A minibinder against an alphaproteobacterial lysozyme

The binder covers a patch of this lysozyme from Alphaproteobacteria where two helices and a neighbouring loop present nonpolar side chains among charged ones. It is a three-helix minibinder of 68 residues. Nothing here is measured in a lab: the structures are predicted, and each effect is judged by a model's score for the interface.

Target sequence: MELTRDATQMRIPAKHIGVSDAMKETLAQEEGVRLTVYRDVAGYPTVGVGHLVCPEDRLKVGDTISFERALRLLENDLRQAERAVRRLVGDLMLYQHEFDALADLVYNVGEGNVSENESPMLNRAIARGEYRDIARELHYYHAAGAKAKGLVYRSKRREAIFMDAKYEDPRPAGIGVTRLSDA

Starting binder: SRGVAALLLRLYRTGPRPDPDDPEAVAAARAEWFARLRELRERLRPSPEEFEEWAALVEAVFEDFVRS

A model of the two together, with the target as the first chain:
Amino acid sequence: MELTRDATQMRIPAKHIGVSDAMKETLAQEEGVRLTVYRDVAGYPTVGVGHLVCPEDRLKVGDTISFERALRLLENDLRQAERAVRRLVGDLMLYQHEFDALADLVYNVGEGNVSENESPMLNRAIARGEYRDIARELHYYHAAGAKAKGLVYRSKRREAIFMDAKYEDPRPAGIGVTRLSDA
Amino acid sequence: SRGVAALLLRLYRTGPRPDPDDPEAVAAARAEWFARLRELRERLRPSPEEFEEWAALVEAVFEDFVRS
């Protein structure tokens, strides 16, 4: 029996789970990659795979980074998301795919937005160990404004990952439509 | 750029790196990366302008890949 694969076969403590390779690819697909620092829709300097530029990066809008640096930023951001998920769930036991979905949530909206104050229903479902209620709460994390369509699909994908371990992109297939690859 | 980002992550992290001083090996590796990009094009059917942007990004990342 392989200890490193326990979360794919049974729920285990979150401290023993990290973001899977399948989820890293899902995150890259959802966030895209940009090697030149730009302002996101909210005006924040962003680069790499959805990395919010911080002062320690010593980067400003218009600066260019290597893909290797983008990957290092992603790995560090993923470690932070992993720690945040572990703080969020405490002793709740998780499958790999449940951990992955919560990591996507934290990566997408930030740990502050999943706190007890900002997400009381999510935190109540976690405290009660009610997995279906946790999955339902993932549905409500939508961006306001012009990007609502794209973020609705991401929330649906996150819920499907949590409930069913289905990592497939739920956006309509490219039946003569290329927007799926651009969104 | 969504599908391209995931493709680049996979290729960069798992692909065999050619000897940068062997131009035939570099050309073969590049051809493999672009074959994978063209497969993605067939699935997602980007506009020609979008595909040109994808190709430019893949080229830039491939150059970093060979140098790293």
């Amino acid at each position: 029996m392989e200890l490193t694969r326990d979360a794919t076969q049974m729920r285990i403590p979150a401290k023993h789970i990290g973001v899977s390779d399948a989820m890293k690819e899902t995150l890259a697909q959802e966030e895209g990659v940009r090697l030149t620092v730009y302002r996101d829709v909210a005006g924040y300097p962003t680069v790499g795979v959805g990395h919010l530029v911080c002062p320690e990066d010593r980067l400003k809008v218009g600066d260019t980074i290597s893909f290797e640096r983008a990957l290092r930023l992603l790995e560090n951001d993923l470690r932070q998301a992993e720690r945040a998920v572990r703080r969020l769930v405490g002793d709740l036991m998780l499958y790999q795919h449940e951990f992955d979905a919560l990591a996507d949530l934290v990566y997408n909206v930030g740990e502050g937005n999943v706190s007890e104050n900002e997400s009381p229903m999510l935190n109540r479902a976690i405290a009660r160990g009610e997995y279906r209620d946790i999955a339902r709460e993932l549905h409500y994390y939508h961006a306001a404004g012009a990007k609502a369509k794209g973020l609705v699909y991401r929330s649906k994908r996150r819920e499907a990952i949590f409930m069913d371990a289905k990592y497939e992109d739920p956006r309509p297939a490219g039946i003569g439509v290329t927007r799926l690859s651009d969104a | 750029s969504r599908g391209v980002a995931a493709l680049l992550l996979r290729l960069y992290r798992t692909g065999p790196r050619p000897d940068p001083d062997d131009p035939e090996a570099v050309a073969a590796a590049r051809a493999e990366w672009f074959a994978r990009l063209r497969e993605l094009r067939e699935r997602l059917r980007p506009s020609p302008e979008e595909f040109e942007e994808w190709a430019a990004l893949v080229e830039a990342v491939f150059e970093d890949f060979v140098r790293s």

At the start, the binder's first helix lies along the target from Asp21 to Val33 and also reaches Phe67 and Leu71. Its third helix meets target Leu35 and Phe67. Each mutant is made from the incumbent, the best binder so far, and compared with it.

The first mutant has aspartate in place of Ala6, a first-helix residue resting against target Glu25 and Gln29. The edit is predicted to destabilize the complex severely and is dropped. No reliable placement of the binder emerges, plausibly because a larger, acidic side chain is forced against Glu25.

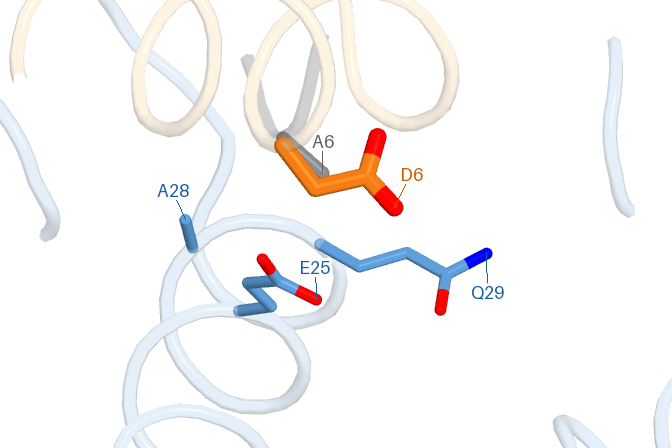
Aspartate (orange) in place of Ala6 (gray), with target Glu25, Ala28 and Gln29 (blue). Dashes in these pictures mark polar contacts in a single prediction; the discussion ignores those that don't recur across predictions.

Next comes tyrosine in place of Arg2, in the binder's opening loop. The arginine touches target Gln29, forms a salt bridge with Glu30 and sits near the like charge of Arg171. Predicted binding is essentially unchanged, so arginine stays. The tyrosine lies along target Gln29 to Gly32 and Leu180, and this broader packing may offset the lost salt bridge.

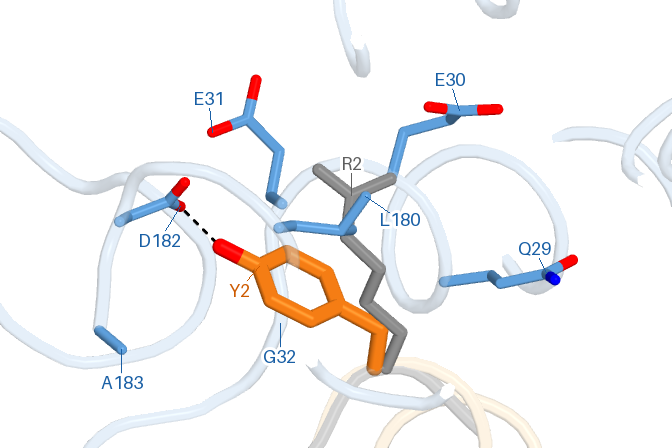
Tyrosine in place of Arg2, with target Gln29 to Gly32 and Leu180.

A double mutant carries glycine in place of Ala5 and alanine in place of Glu24. In the first helix, Ala5 contacts target Ala28, Gly32 and Val33, while Glu24, in the second, has no consistent target partner. The modelled interaction gets stronger, and both edits pass into the incumbent. Gly5 only grazes target Ala28 and Val33, and Ala24 remains unengaged. Binder Asp64 gains contact with target Ser66, while binder Arg2 loses its bridge to Glu30 and binder Ala6 its contact with Gln29. Removing a methyl group may let the helix settle differently, but this mutant cannot separate the edits.

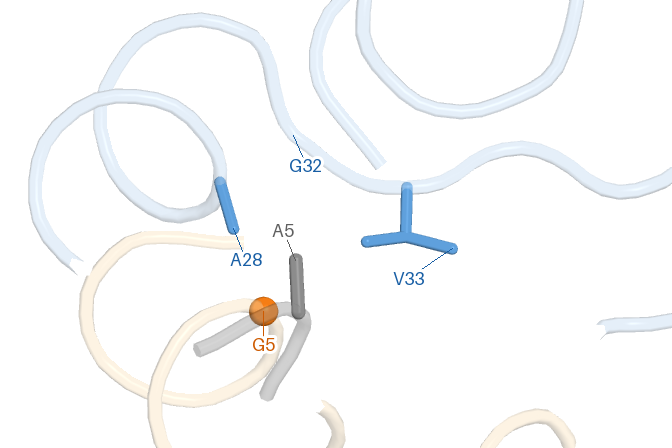
Glycine in place of Ala5, with target Ala28, Gly32 and Val33.

Phenylalanine in place of Leu9 alters a first-helix residue lodged among target Lys24, Glu25 and Leu71. The mutant is predicted to bind more weakly and is set aside. The ring meets the same residues, so it probably adds bulk where leucine already fills the space.

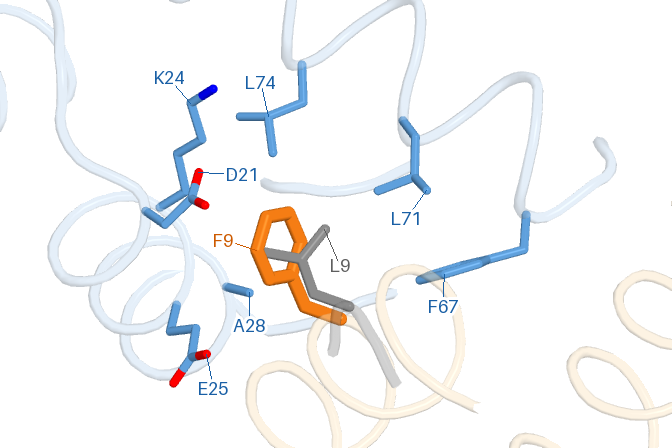
Phenylalanine in place of Leu9, with target Lys24, Glu25, Leu71 and their neighbours.

In the third helix, aspartate goes in place of Leu57, which leans on target Leu35. This mutant is far inferior by the score, and leucine is retained. The model finds no dependable bound arrangement. A likely cause is that aspartate gives up a hydrophobic contact and would have to shed water against a nonpolar partner.

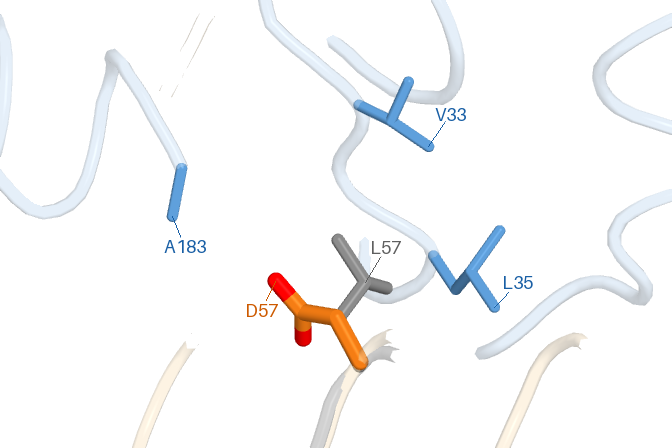
Aspartate in place of Leu57, laid onto the earlier pose, with target Val33, Leu35 and Ala183.

Another mutant has lysine in place of Ala6, which in the incumbent contacts target Glu25. The edit is predicted to diminish binding sharply and is not kept. Lysine reaches target Glu25 and Gln29 but makes no salt bridge. Since both charges fare badly here, the position probably lacks room for a larger, charged side chain.

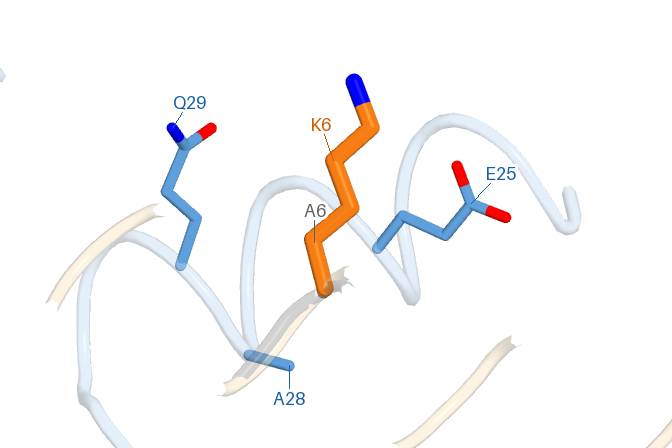
Lysine in place of Ala6, with target Glu25, Ala28 and Gln29.

The opening loop then receives asparagine in place of both Ser1 and Arg2. Ser1 brushes target Ala28, Gln29 and Gly32, while Arg2 touches target Gln29 and now pairs with Asp169. The modelled interaction gets weaker, and the incumbent stands. Asn1 skims a wider stretch of the target, Asn2 makes a backbone-to-backbone hydrogen bond with target Gln29, and binder Trp54 picks up target Val177. These gains may not repay the loss of arginine's contacts, though either edit could be responsible.

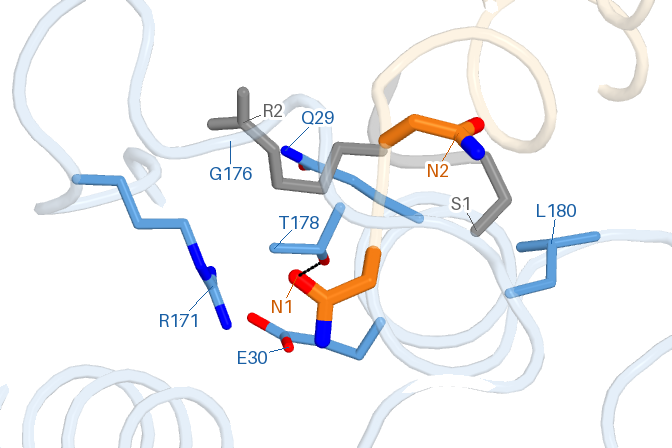
Asparagine in place of Ser1 and Arg2, with the old binder laid onto the new pose near target Gln29, Glu30, Arg171 and Leu180.

Tyrosine in place of Leu8 comes together with glycine in place of Arg13, both in the first helix. Leu8 sits against target Phe67, and Arg13 forms a salt bridge with target Glu75 while lying near the like charge of Lys24. The pair is predicted to destabilize the complex greatly, and neither edit is carried forward. There is no trustworthy pose to inspect. Crowding at Phe67, the lost salt bridge and a helix loosened by glycine are all possible causes.

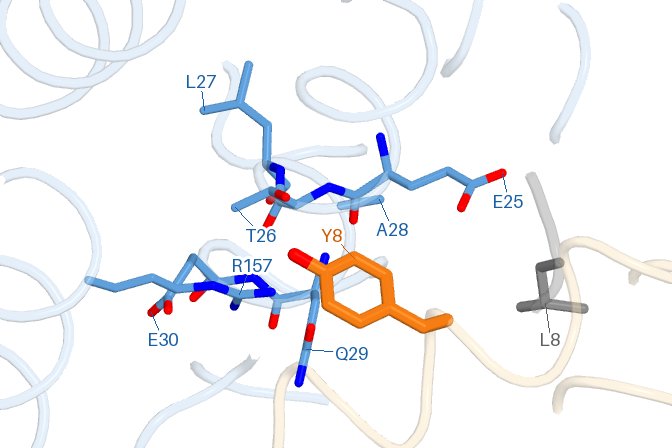
Tyrosine in place of Leu8, laid onto the earlier pose, with target Glu25 to Glu30 and Arg157.

Tryptophan in place of Arg10 changes a first-helix residue that both lies against target Glu25 and forms a salt bridge with it. The mutant is inferior by the score, so arginine remains. Tryptophan hardly reaches Glu25, which suggests that a rigid, neutral ring cannot stand in for a flexible, positive side chain beside this acid.

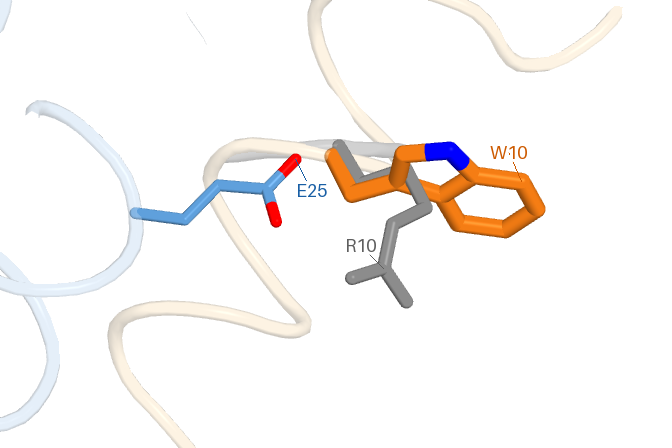
Tryptophan in place of Arg10, with target Glu25.

The next edit is proline in place of Val4, a loop residue just before the first helix with no lasting target contact. It is predicted to boost binding, and the mutant becomes the incumbent. Proline makes no lasting contact either, so contacts do not explain the gain. Its ring may stiffen the entry to the helix.

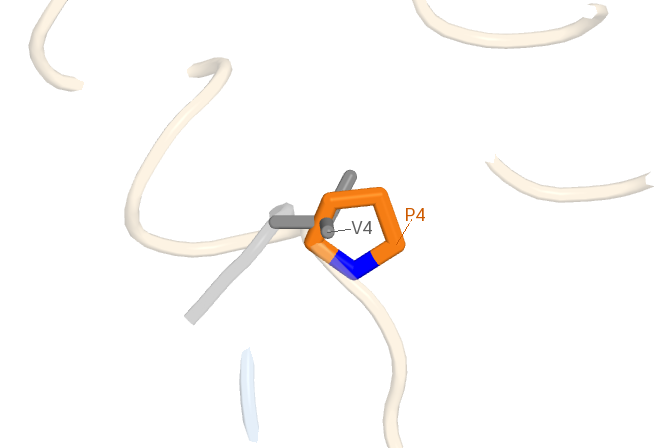
Proline in place of Val4, with no target residue close enough to draw.

Isoleucine in place of Leu9 revisits the side chain between target Lys24, Glu25 and Leu71. The modelled interaction is about as strong as before, and the incumbent keeps leucine. Isoleucine holds on to target Leu71 and trades the other partners for Ala28, while binder Arg2 gains target Gly176. The site seems to accept an aliphatic side chain of this size more readily than an aromatic ring.

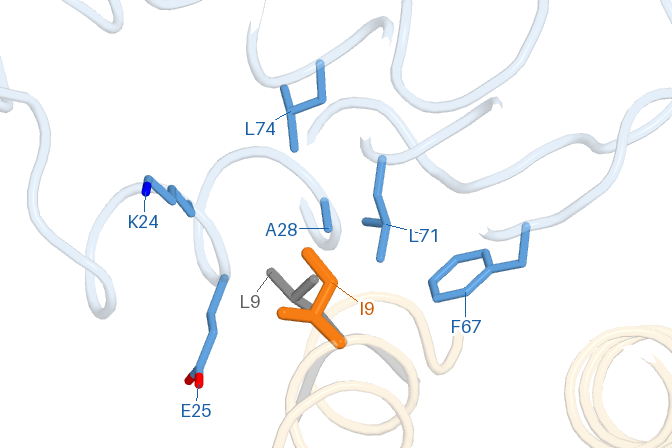
Isoleucine in place of Leu9, with target Lys24, Glu25, Ala28 and Leu71.

Glutamate goes in place of Arg2, which at this stage contacts target Gln29, Glu30 and the like-charged Arg171 and bridges to Asp169. The mutant is predicted to bind more weakly and is discarded. Glutamate keeps only a glancing contact with Gln29, perhaps repelled by the target's nearby acids. As neutral tyrosine is tolerated in the starting design, lost packing may matter more than the missing positive charge.

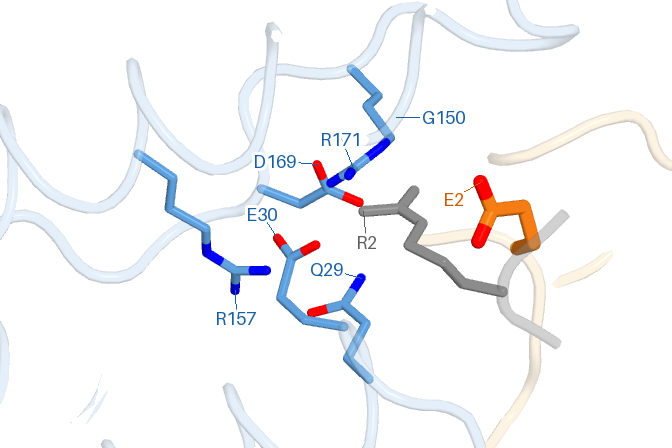
Glutamate in place of Arg2, with target Gln29, Glu30, Asp169 and Arg171.

Alanine in place of Gly5 restores the starting residue where glycine lightly touches target Ala28, Gln29 and Val33. The edit is predicted to diminish binding, so glycine stays. Alanine again presses on target Ala28, Gly32 and Val33, and binder Leu8 regains target Phe67, but binder Leu57 loses target Val33. The methyl group may act as a wedge that holds the third helix off the target. This single edit supports a role for glycine in the earlier double mutant's gain.

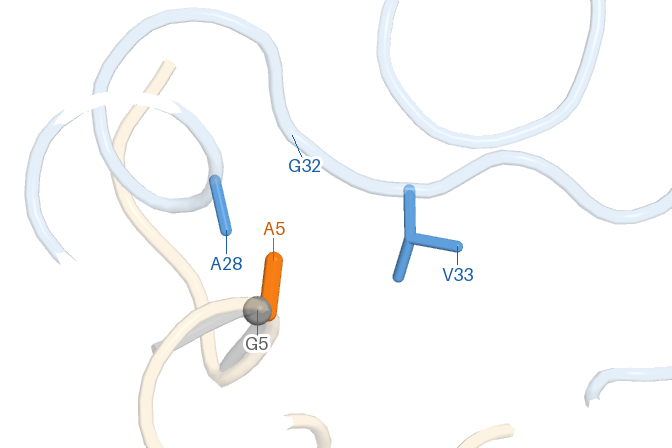
Alanine in place of Gly5, with target Ala28, Gly32 and Val33.

Leucine in place of Tyr12 changes the first-helix residue that covers target Phe67 and Leu71. The modelled interaction gets much weaker, and tyrosine is kept. The binder can no longer be placed with confidence. Hydrophobicity alone is apparently not enough, and the reach and flat face of the ring may be needed.

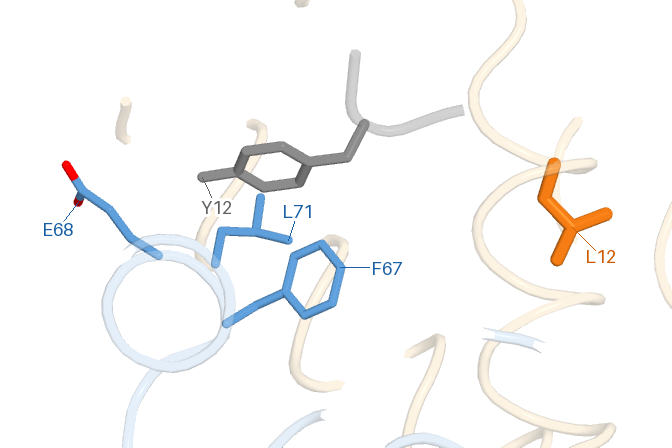
Leucine in place of Tyr12, laid onto the earlier pose, with target Phe67, Glu68 and Leu71.

In the second helix, alanine goes in place of Leu44, which only just reaches target Gly174. The edit is predicted to stabilize the complex and joins the incumbent. The backbone of Ala44 now forms a hydrogen bond with the backbone of Gly174, probably because the smaller side chain lets that target loop come closer.

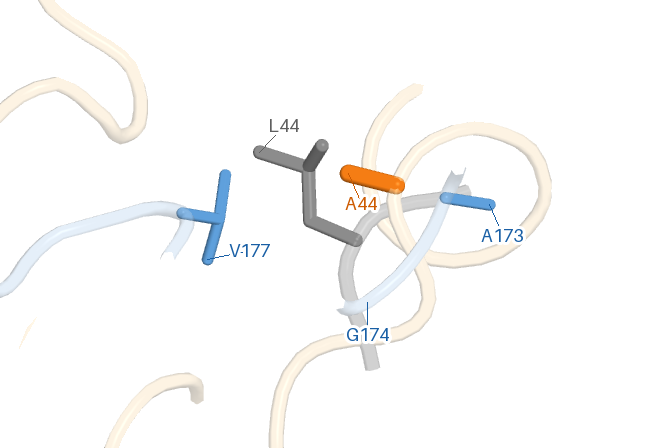
Alanine in place of Leu44, with target Ala173, Gly174 and Val177.

This mutant is the best design overall. It carries proline in place of Val4, glycine in place of Ala5, and alanine in place of both Glu24 and Leu44. Its interface is modelled with confidence, and it is predicted to bind far more tightly than the starting design.

Final binder: SRGPGALLLRLYRTGPRPDPDDPAAVAAARAEWFARLRELRERARPSPEEFEEWAALVEAVFEDFVRS

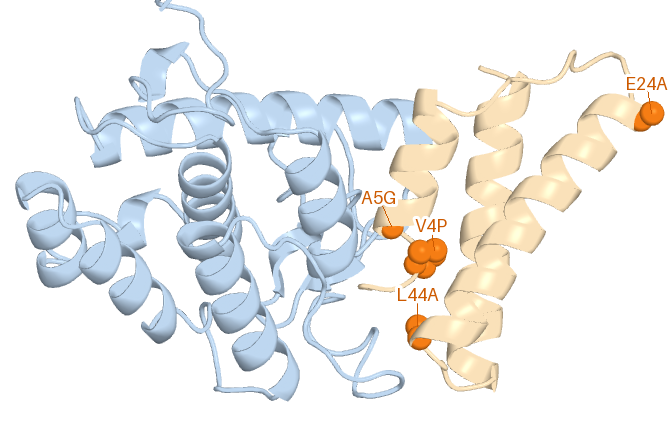
The whole final complex, with the target pale blue, the binder pale orange and the side chains that differ from the start as orange spheres.

Against this target, the predictions favor a binder that covers the exposed nonpolar residues. That means an aromatic Tyr12 over target Phe67 and Leu71, leucine or isoleucine at position 9 beside target Leu71, and a hydrophobic Leu57 on target Val33 and Leu35. Binder Val61 and Asp64 also engage target Phe67, though no edit tests them. Around this core, the predictions favor Arg10 paired with target Glu25, and arginine or tyrosine at position 2 lying against target Gln29.

Where the chains approach closely, they favor small binder residues: glycine at 5 and alanine at 6 and 44, with proline at 4 leading into the first helix. They disfavor a charged side chain at 6, an acid at 2 or 57, a bulky ring at 9 or 10, leucine at 12, asparagines at both 1 and 2, and tyrosine at 8 combined with glycine at 13.